Scientist: Which surface does the binder cover on this PH domain-containing protein from Plasmodiidae?

Colleague: A set of strands with hydrophobic and aromatic side chains, bordered by lysine-rich loops. The binder lays two helices and an acidic loop across it. The structures and the changes in binding are all computed, and none has been checked by experiment.

Scientist: The target sequence is MFKMEIVNEGWVFKQSKYLKRLRKRYIILTKNFICSFKSEYYQGEKPTEILYLNKFTELTSMDDIRKIKSISSELGLEDIHLFNVCYNNRKILFATMDKDEKNKWIRHISKQMIRPTVLVNE

The starting binder is QNMSLEEKLDAAANQLQTLHDQREAAEAAGGKGGGDYDDDDDENFTPAEMIVIIIYFALLSLFNKQKQ

Predicted complex (target, then binder):
Amino acid sequence: MFKMEIVNEGWVFKQSKYLKRLRKRYIILTKNFICSFKSEYYQGEKPTEILYLNKFTELTSMDDIRKIKSISSELGLEDIHLFNVCYNNRKILFATMDKDEKNKWIRHISKQMIRPTVLVNE
Amino acid sequence: QNMSLEEKLDAAANQLQTLHDQREAAEAAGGKGGGDYDDDDDENFTPAEMIVIIIYFALLSLFNKQKQ
């Protein structure tokens, strides 16, 4: 059985670890973790954060219009789409500029959170 | 061999998480809270973690060339 190593990748806005600010990050999703970078030319670069998928407890769409409007104003962007990850008792906000990109991230992350090698579907 | 490359990626990912967990445990026990450095949104990886990160992504680049 062969595993795909990079499941999804792309630019998003991701809430930072210490200051909790939305930063533009290039995200690499593998079967083991999400890794964020400042550049799409990530090889040889220091990541900004690594989030191990086996420590994820929730993955949720954030549809609160007031929150969306607040983040839209902070970023100076329209039509943003939000989702949250709960990781190791932290809530981490992600923002995309395209609903299809948001849905794609949620789909891919949720698939990796379910372990296929455990004979399935739990 | 092909299984060897995938096995190396899996081993590196496991090693990286082990080092990360050890660092977090040491920080929790010692009261060394996150955020003591001036790089306000970066995780502070140990030198050992950085070595494994570099190895992992070098291997990954070789393996996923076709994804583009």
């Amino acid at each position: 059985m062969f595993k795909m190593e990079i499941v999804n990748e792309g630019w998003v806005f991701k809430q930072s670890k210490y200051l909790k600010r939305l930063r533009k990050r290039y995200i690499i999703l593998t079967k083991n973790f999400i890794c964020s970078f400042k550049s799409e030319y990530y090889q040889g670069e220091k990541p900004t954060e690594i989030l191990y998928l086996n420590k994820f407890t929730e993955l949720t769409s954030m549809d609160d219009i007031r929150k969306i409007k607040s983040i839209s104003s902070e970023l100076g962007l329209e039509d943003i789409h939000l989702f949250n990850v709960c990781y190791n008792n932290r809530k981490i906000l992600f923002a995309t500029m395209d609903k299809d990109e948001k849905n794609k991230w949620i789909r891919h992350i949720s698939k990796q959170m379910i372990r296929p090698t455990v004979l399935v579907n739990e | 061999q092909n299984m060897s490359l995938e096995e190396k990626l899996d081993a590196a990912a496991n090693q990286l998480q082990t080092l990360h967990d050890q660092r977090e445990a040491a920080e929790a026990a010692g009261g060394k809270g996150g955020g003591d450095y001036d790089d306000d949104d970066d995780e502070n990886f140990t030198p050992a973690e950085m070595i494994v990160i570099i190895i992992y992504f070098a291997l990954l680049s070789l393996f996923n060339k076709q994804k583009q």

The first step is Leu9→Ala/Asp40→Leu/Asp41→Leu. Leu9, in the first helix, rests on target Glu5, and both loop aspartates pair with target Arg23.

Colleague: Predicted affinity falls, so the starting design stays. Ala9 touches target Met4, but neither leucine finds a steady partner. Removing negative charge beside a basic surface probably costs something, though the mutations aren't separated.

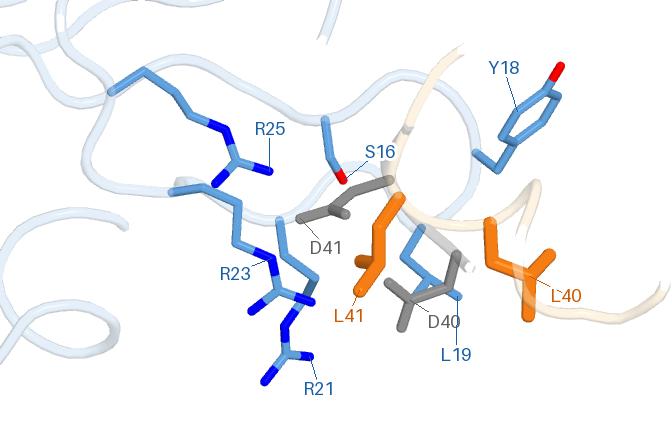
Asp40→Leu and Asp41→Leu near target Ser16, Arg23 and Arg25, with old side chains gray, new ones orange and target residues blue. Throughout, dashed lines are the polar contacts of just the one model drawn; the text goes by what most predictions agree on, which may be fewer bonds.

Scientist: What about Met50→Leu/Phe63→Tyr in the second helix? Met50 lies against target Lys46, and Phe63 against target Glu5.

Colleague: Predicted binding is about the same, so neither is kept. Both replacements retain the old contacts, as often happens with conservative swaps.

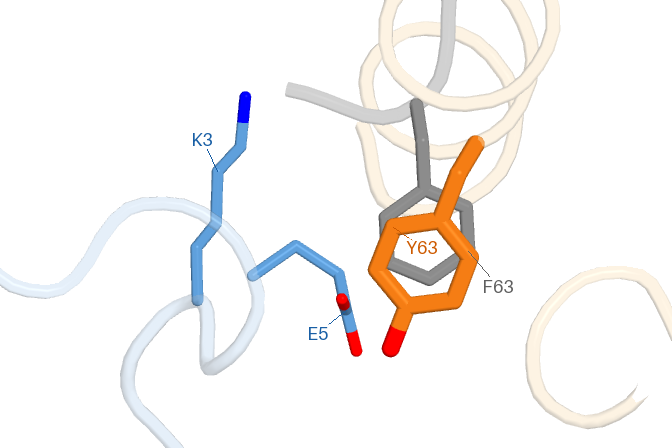
Phe63→Tyr with target Lys3 and Glu5.

Scientist: And Glu6→Asp/Phe45→Trp? Glu6, in the first helix, sits near the like charge of target Glu5. Phe45, in the loop, covers target Lys46, Pro47, Glu49 and Ile50.

Colleague: This is a better predicted binder and becomes the best design so far. The shorter Asp6 forms a salt bridge with target Lys31. Trp45 keeps the packing and adds a hydrogen bond to the Pro47 backbone, something a phenyl ring cannot donate. Either mutation could be responsible.

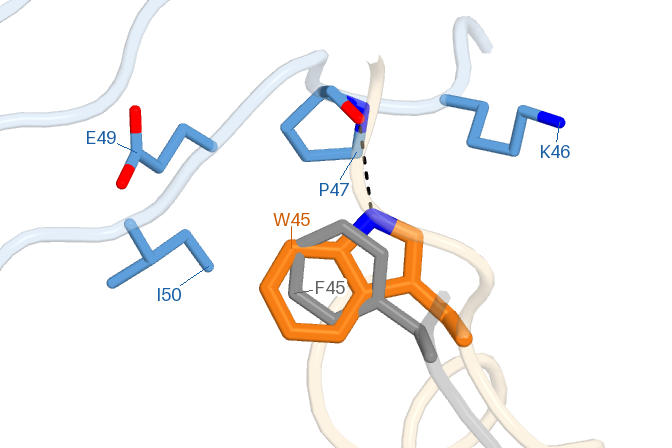
Phe45→Trp with target Lys46, Pro47, Glu49 and Ile50.

Scientist: From there, Glu24→Gln/Asp40→Thr/Phe63→Tyr? Glu24, in the first helix, now pairs with target Lys17, Asp40 contacts target Arg25 and Lys38, and Phe63 leans on target Met4 and Glu5.

Colleague: The step is predicted to be harmless, but isn't adopted. Gln24 and Thr40 only graze the target, while Tyr63 hydrogen-bonds to Glu5. Binder Asp41 picks up target Arg23, so neighboring acids may cover for one another.

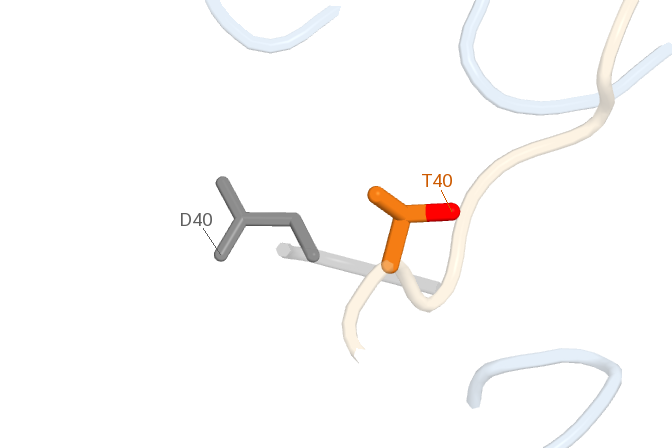
Asp40→Thr, with the old binder laid onto the new pose and no target residue close enough to draw.

Scientist: How does Ile54→Asn/Lys67→Asn fare? Neither the second helix's Ile54 nor the tail's Lys67 has a steady target contact.

Colleague: Predicted affinity holds level, and both are left behind. Asn54 stays unengaged, and Asn67 meets target Phe2, apparently too peripheral a contact to matter.

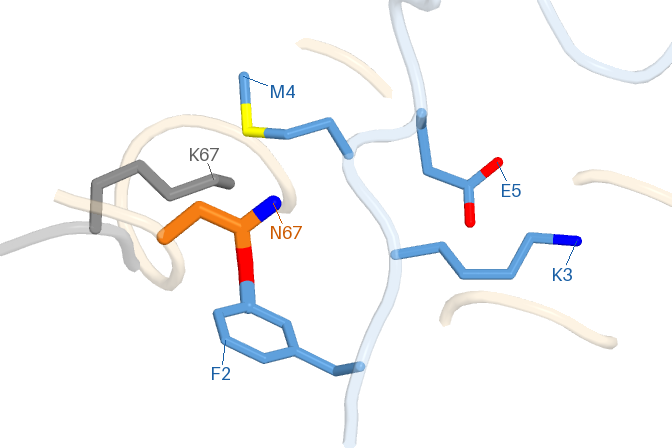
Lys67→Asn with target Phe2, Lys3, Met4 and Glu5.

Scientist: Next is Asp10→Glu/Leu60→Lys/Phe63→Ala. Asp10, in the first helix, bonds to target Lys31 and Asn32. Leu60, in the second, packs against target Glu5 and Ile6, beside Phe63 on Met4 and Glu5.

Colleague: That is predicted to weaken binding greatly and is discarded. Glu10 keeps Asn32 but loses Lys31, and Ala63 hardly reaches Glu5. Lys60 hydrogen-bonds to the Glu5 backbone and touches target Thr30, but leaves Ile6. Putting a charge into hydrophobic packing while shrinking its neighbor may explain the loss.

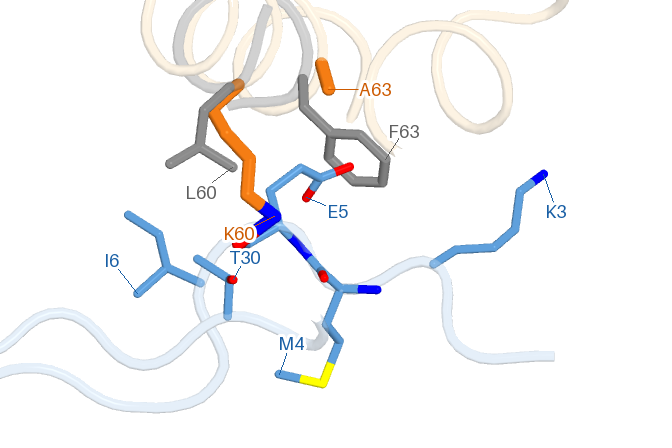
Leu60→Lys and Phe63→Ala with target Met4, Glu5, Ile6 and Thr30.

Scientist: What of Tyr37→Glu/Phe63→Gln? Tyr37, in the loop, lies on target Tyr18, and Phe63 on target Met4 and Glu5.

Colleague: The predicted effect is neutral, so nothing carries forward. Glu37 has no stable partner, and Gln63 just brushes Glu5. Neither aromatic ring seems essential.

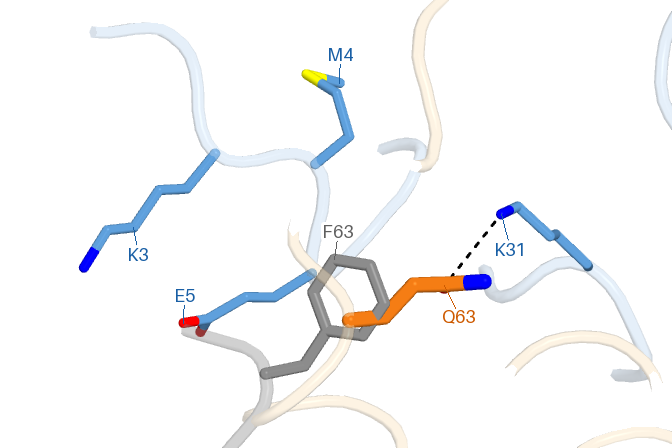
Phe63→Gln with target Met4, Glu5 and Lys31.

Scientist: And Leu9→Arg/Ile54→Asn? Leu9 now only skims target Asn32, and Ile54 has no steady contact.

Colleague: Predicted affinity hardly moves, and the pair is dropped. Arg9 forms a salt bridge with target Glu5 and a hydrogen bond with Asn32, while Asn54 grazes target Gly44. But Arg9 also approaches the positive target Lys31, which loses its bridge to binder Asp6, so gains and losses may cancel.

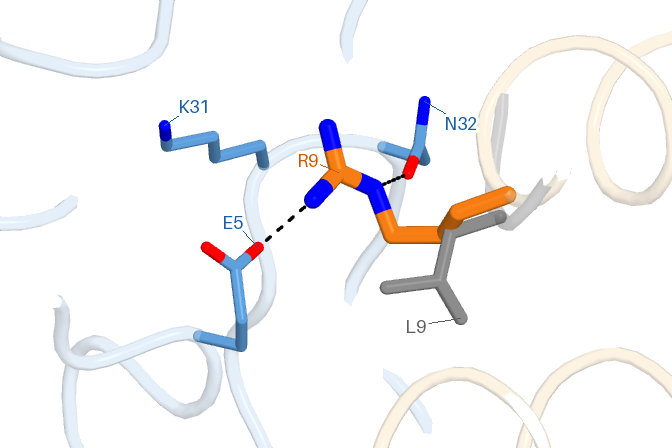
Leu9→Arg with target Glu5, Lys31 and Asn32.

Scientist: Then Tyr56→Phe/Phe63→Asn? Tyr56, in the second helix, hydrogen-bonds to target Thr30 and Asn32 and packs against them and Phe33. Phe63 contacts target Met4 and Glu5.

Colleague: This is predicted to be harmless, though it isn't retained. Phe56 gives up the hydrogen bonds but still sits on Thr30 and Phe33, and Asn63 hydrogen-bonds to Glu5. The ring at 56 seems to matter more than its hydroxyl.

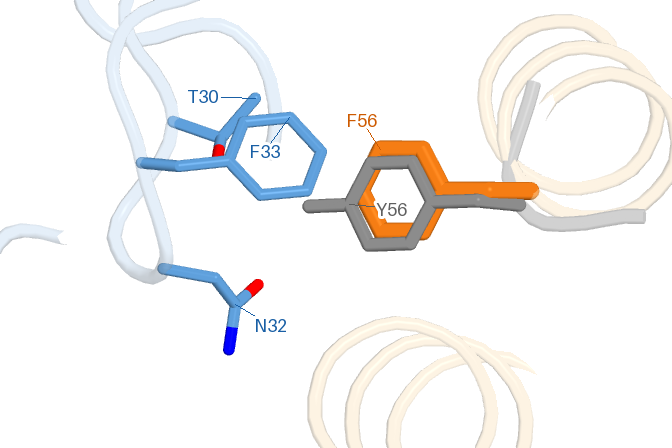
Tyr56→Phe with target Thr30, Asn32 and Phe33.

Scientist: What happens with Leu16→Phe/His20→Phe/Ile53→Tyr? Leu16 and His20, in the first helix, press on target Tyr52, with His20 also hydrogen-bonding to it. Ile53, in the second, fits against target Pro47 and Ile50.

Colleague: It is a much poorer predicted binder and is rejected. The binder can no longer be placed reliably, so its new contacts are unknown. Bulkier rings may overcrowd a snug interface, and phenylalanine cannot replace histidine's hydrogen bond.

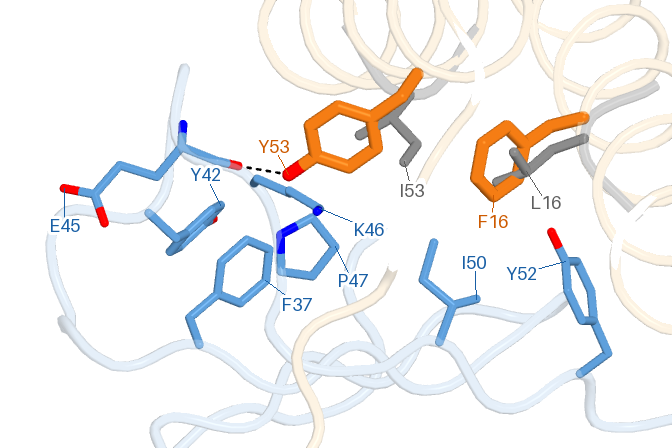
Ile53→Tyr and Leu16→Phe with target Pro47, Ile50 and Tyr52.

Scientist: How about Asp6→Tyr/Ala13→Ile/Asp39→Lys? Asp6 pairs with target Lys31, Ala13 in the first helix nestles against target Asn32 and Phe33, and Asp39 in the loop grazes target Arg23.

Colleague: The combination is predicted to be harmful and is set aside. Tyr6 loses the salt bridge, and Lys39 brings positive charge near Arg23. Ile13 keeps alanine's partners, but binder Tyr56 loses its hold on Asn32 and its hydrogen bond to Thr30. That hints at crowding, without singling out a cause.

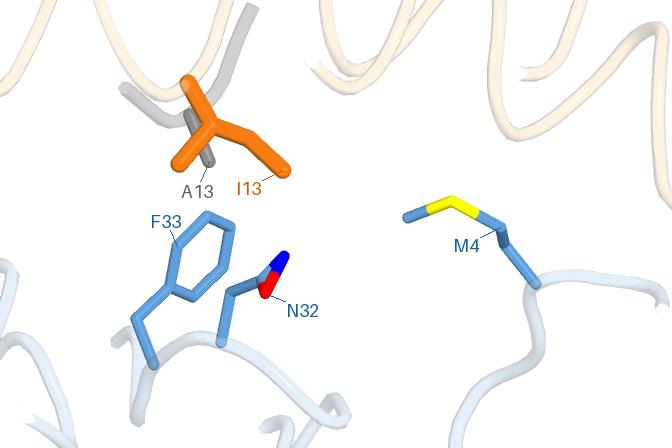
Ala13→Ile with target Met4, Asn32 and Phe33.

Scientist: And Asp6→Met/Glu43→Asp? Asp6 bridges to target Lys31. Glu43, in the loop, bridges to target Lys17 and bonds backbone to backbone with target Thr48.

Colleague: Predicted affinity falls, so neither stays. Met6 touches Lys31 without a charge to offer, and Asp43 keeps both interactions. The contacts don't fully explain this, since the Lys31 bridge also vanishes at no net cost with Leu9→Arg/Ile54→Asn.

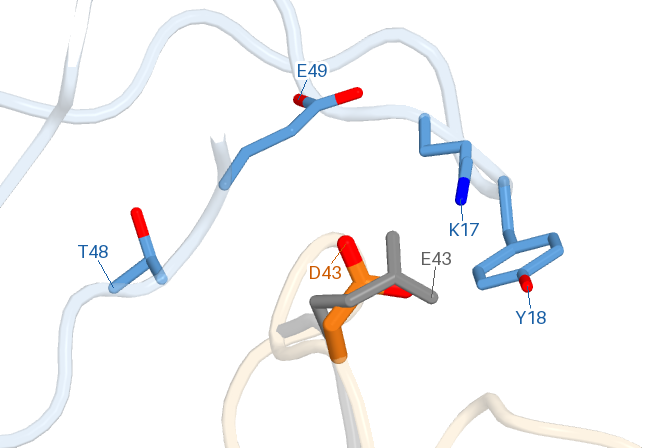
Glu43→Asp with target Lys17, Thr48 and Glu49.

Scientist: What about Asp21→Glu/Tyr37→Asp? Asp21, in the first helix, pairs with target Lys55, and Tyr37 rests on target Tyr18.

Colleague: Predicted binding is essentially unchanged, and the best design so far stands. Glu21 preserves the salt bridge, while Asp37 makes no lasting contact. The loop's other acids shift among basic partners, suggesting an adaptable attraction.

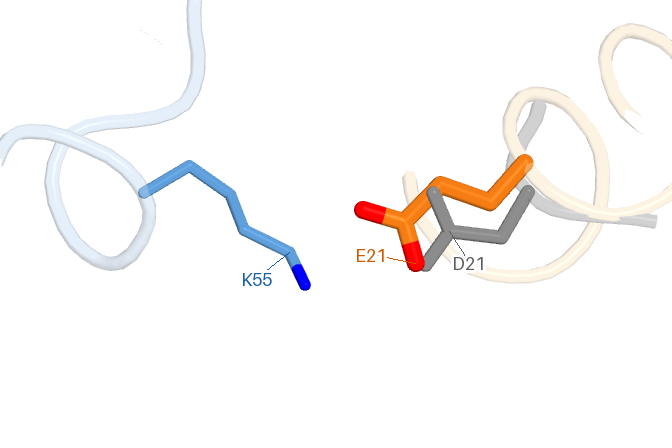
Asp21→Glu with target Lys55.

Scientist: Now Glu43→Lys/Tyr56→Met? Glu43 holds target Lys17 and Thr48, and Tyr56 engages target Thr30, Asn32 and Phe33.

Colleague: These are predicted to weaken binding and aren't kept. Lys43 loses both partners and lies near the like charge of target Lys38. Met56 retains only Phe33. Charge reversal and loss of the ring are both plausible causes.

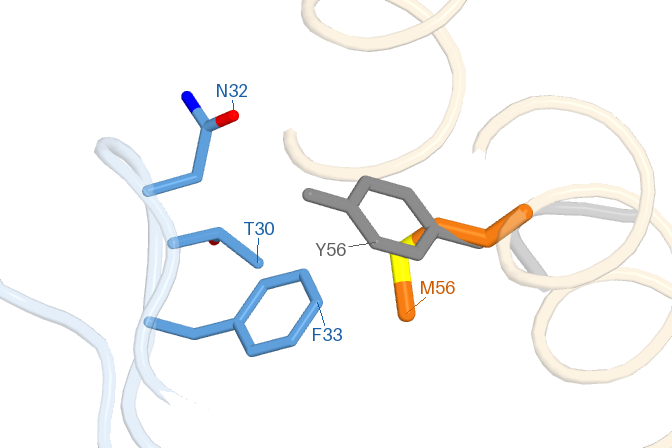
Tyr56→Met with target Thr30, Asn32 and Phe33.

Scientist: And Leu9→Arg/Asp21→Glu/Phe63→Leu? Leu9 skims target Asn32, Asp21 pairs with target Lys55, and Phe63 lies on target Met4 and Glu5.

Colleague: Predicted affinity rises, making this the best design so far. Arg9 bridges to Glu5, Leu63 packs against Glu5, and Glu21 keeps Lys55. Binder Asp40 moves to target Ser16 and Leu19, while Asp6 loses Lys31. Arg9 and Glu21 each appear in earlier neutral steps, so the benefit may come from Leu63 or from the combination.

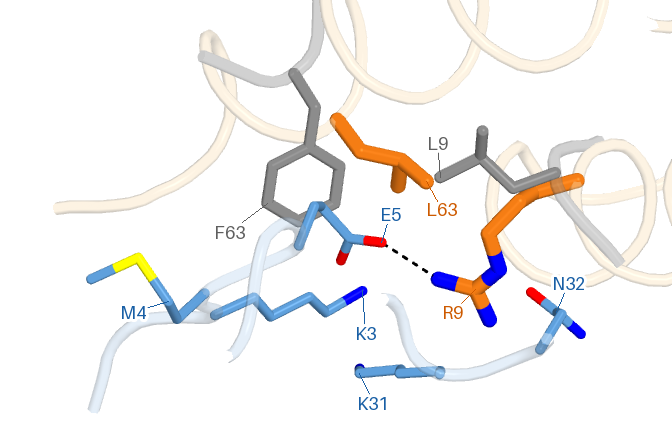
Leu9→Arg and Phe63→Leu with target Met4, Glu5, Lys31 and Asn32.

Scientist: On that design, Asp36→Asn/Asp42→Glu in the loop? Asp36 has no steady partner, and Asp42 pairs with target Lys38 and Lys46.

Colleague: The predicted effect is neutral, so neither is adopted. Asn36 meets target Tyr18. Glu42 keeps Lys38 and trades Lys46 for packing on target Thr48, while binder Asp40 leaves Ser16 and Leu19. It looks like an even exchange.

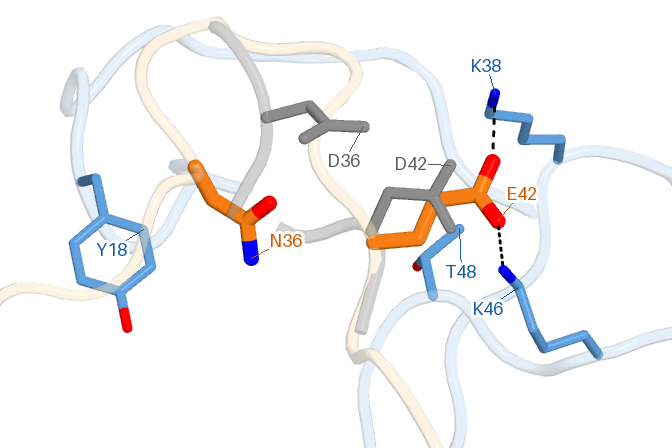
Asp42→Glu and Asp36→Asn with target Tyr18, Lys38, Lys46 and Thr48.

Scientist: Which design comes out best overall?

Colleague: The one carrying Glu6→Asp/Leu9→Arg/Asp21→Glu/Phe45→Trp/Phe63→Leu. It is a better predicted binder than the start, with a confidently modeled interface.

Its sequence is QNMSLDEKRDAAANQLQTLHEQREAAEAAGGKGGGDYDDDDDENWTPAEMIVIIIYFALLSLLNKQKQ

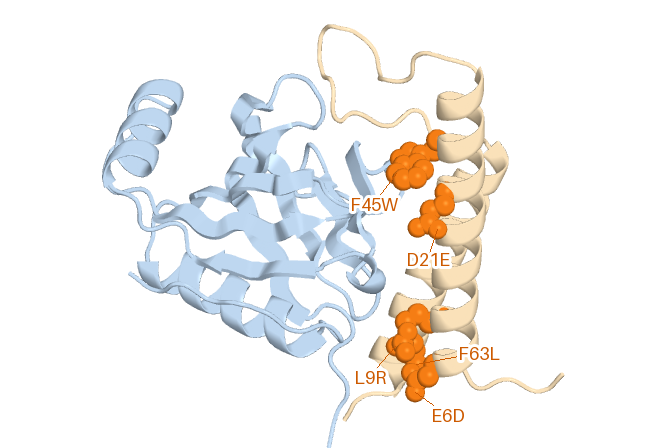
The final complex, with the target pale blue, the binder pale orange and side chains that differ from the start as orange spheres.

Scientist: So what does this target want from a binder?

Colleague: The predictions favor close-fitting packing surrounded by complementary charges, though individual roles are inferred from grouped mutations. In the binder, that means small Ala13 against target Asn32, Leu16 and His20 on target Tyr52, and Trp45 and Ile53 over target Pro47 and Ile50. It also means an aromatic ring at 56 on target Phe33, Phe57 on target Cys35 and Phe37, and hydrophobic Leu60 near target Glu5.

They favor an acidic binder loop from 39 to 43 facing the target's lysines and arginines, acids at 6 and 21, and Arg9 together with Leu63 beside target Glu5. Binder positions 37, 54, 63 and 67 tolerate polar replacements. The combinations to avoid are those that add bulk at 13, 16, 20 or 53, put a charge at 60, or replace loop acids with leucines or lysines.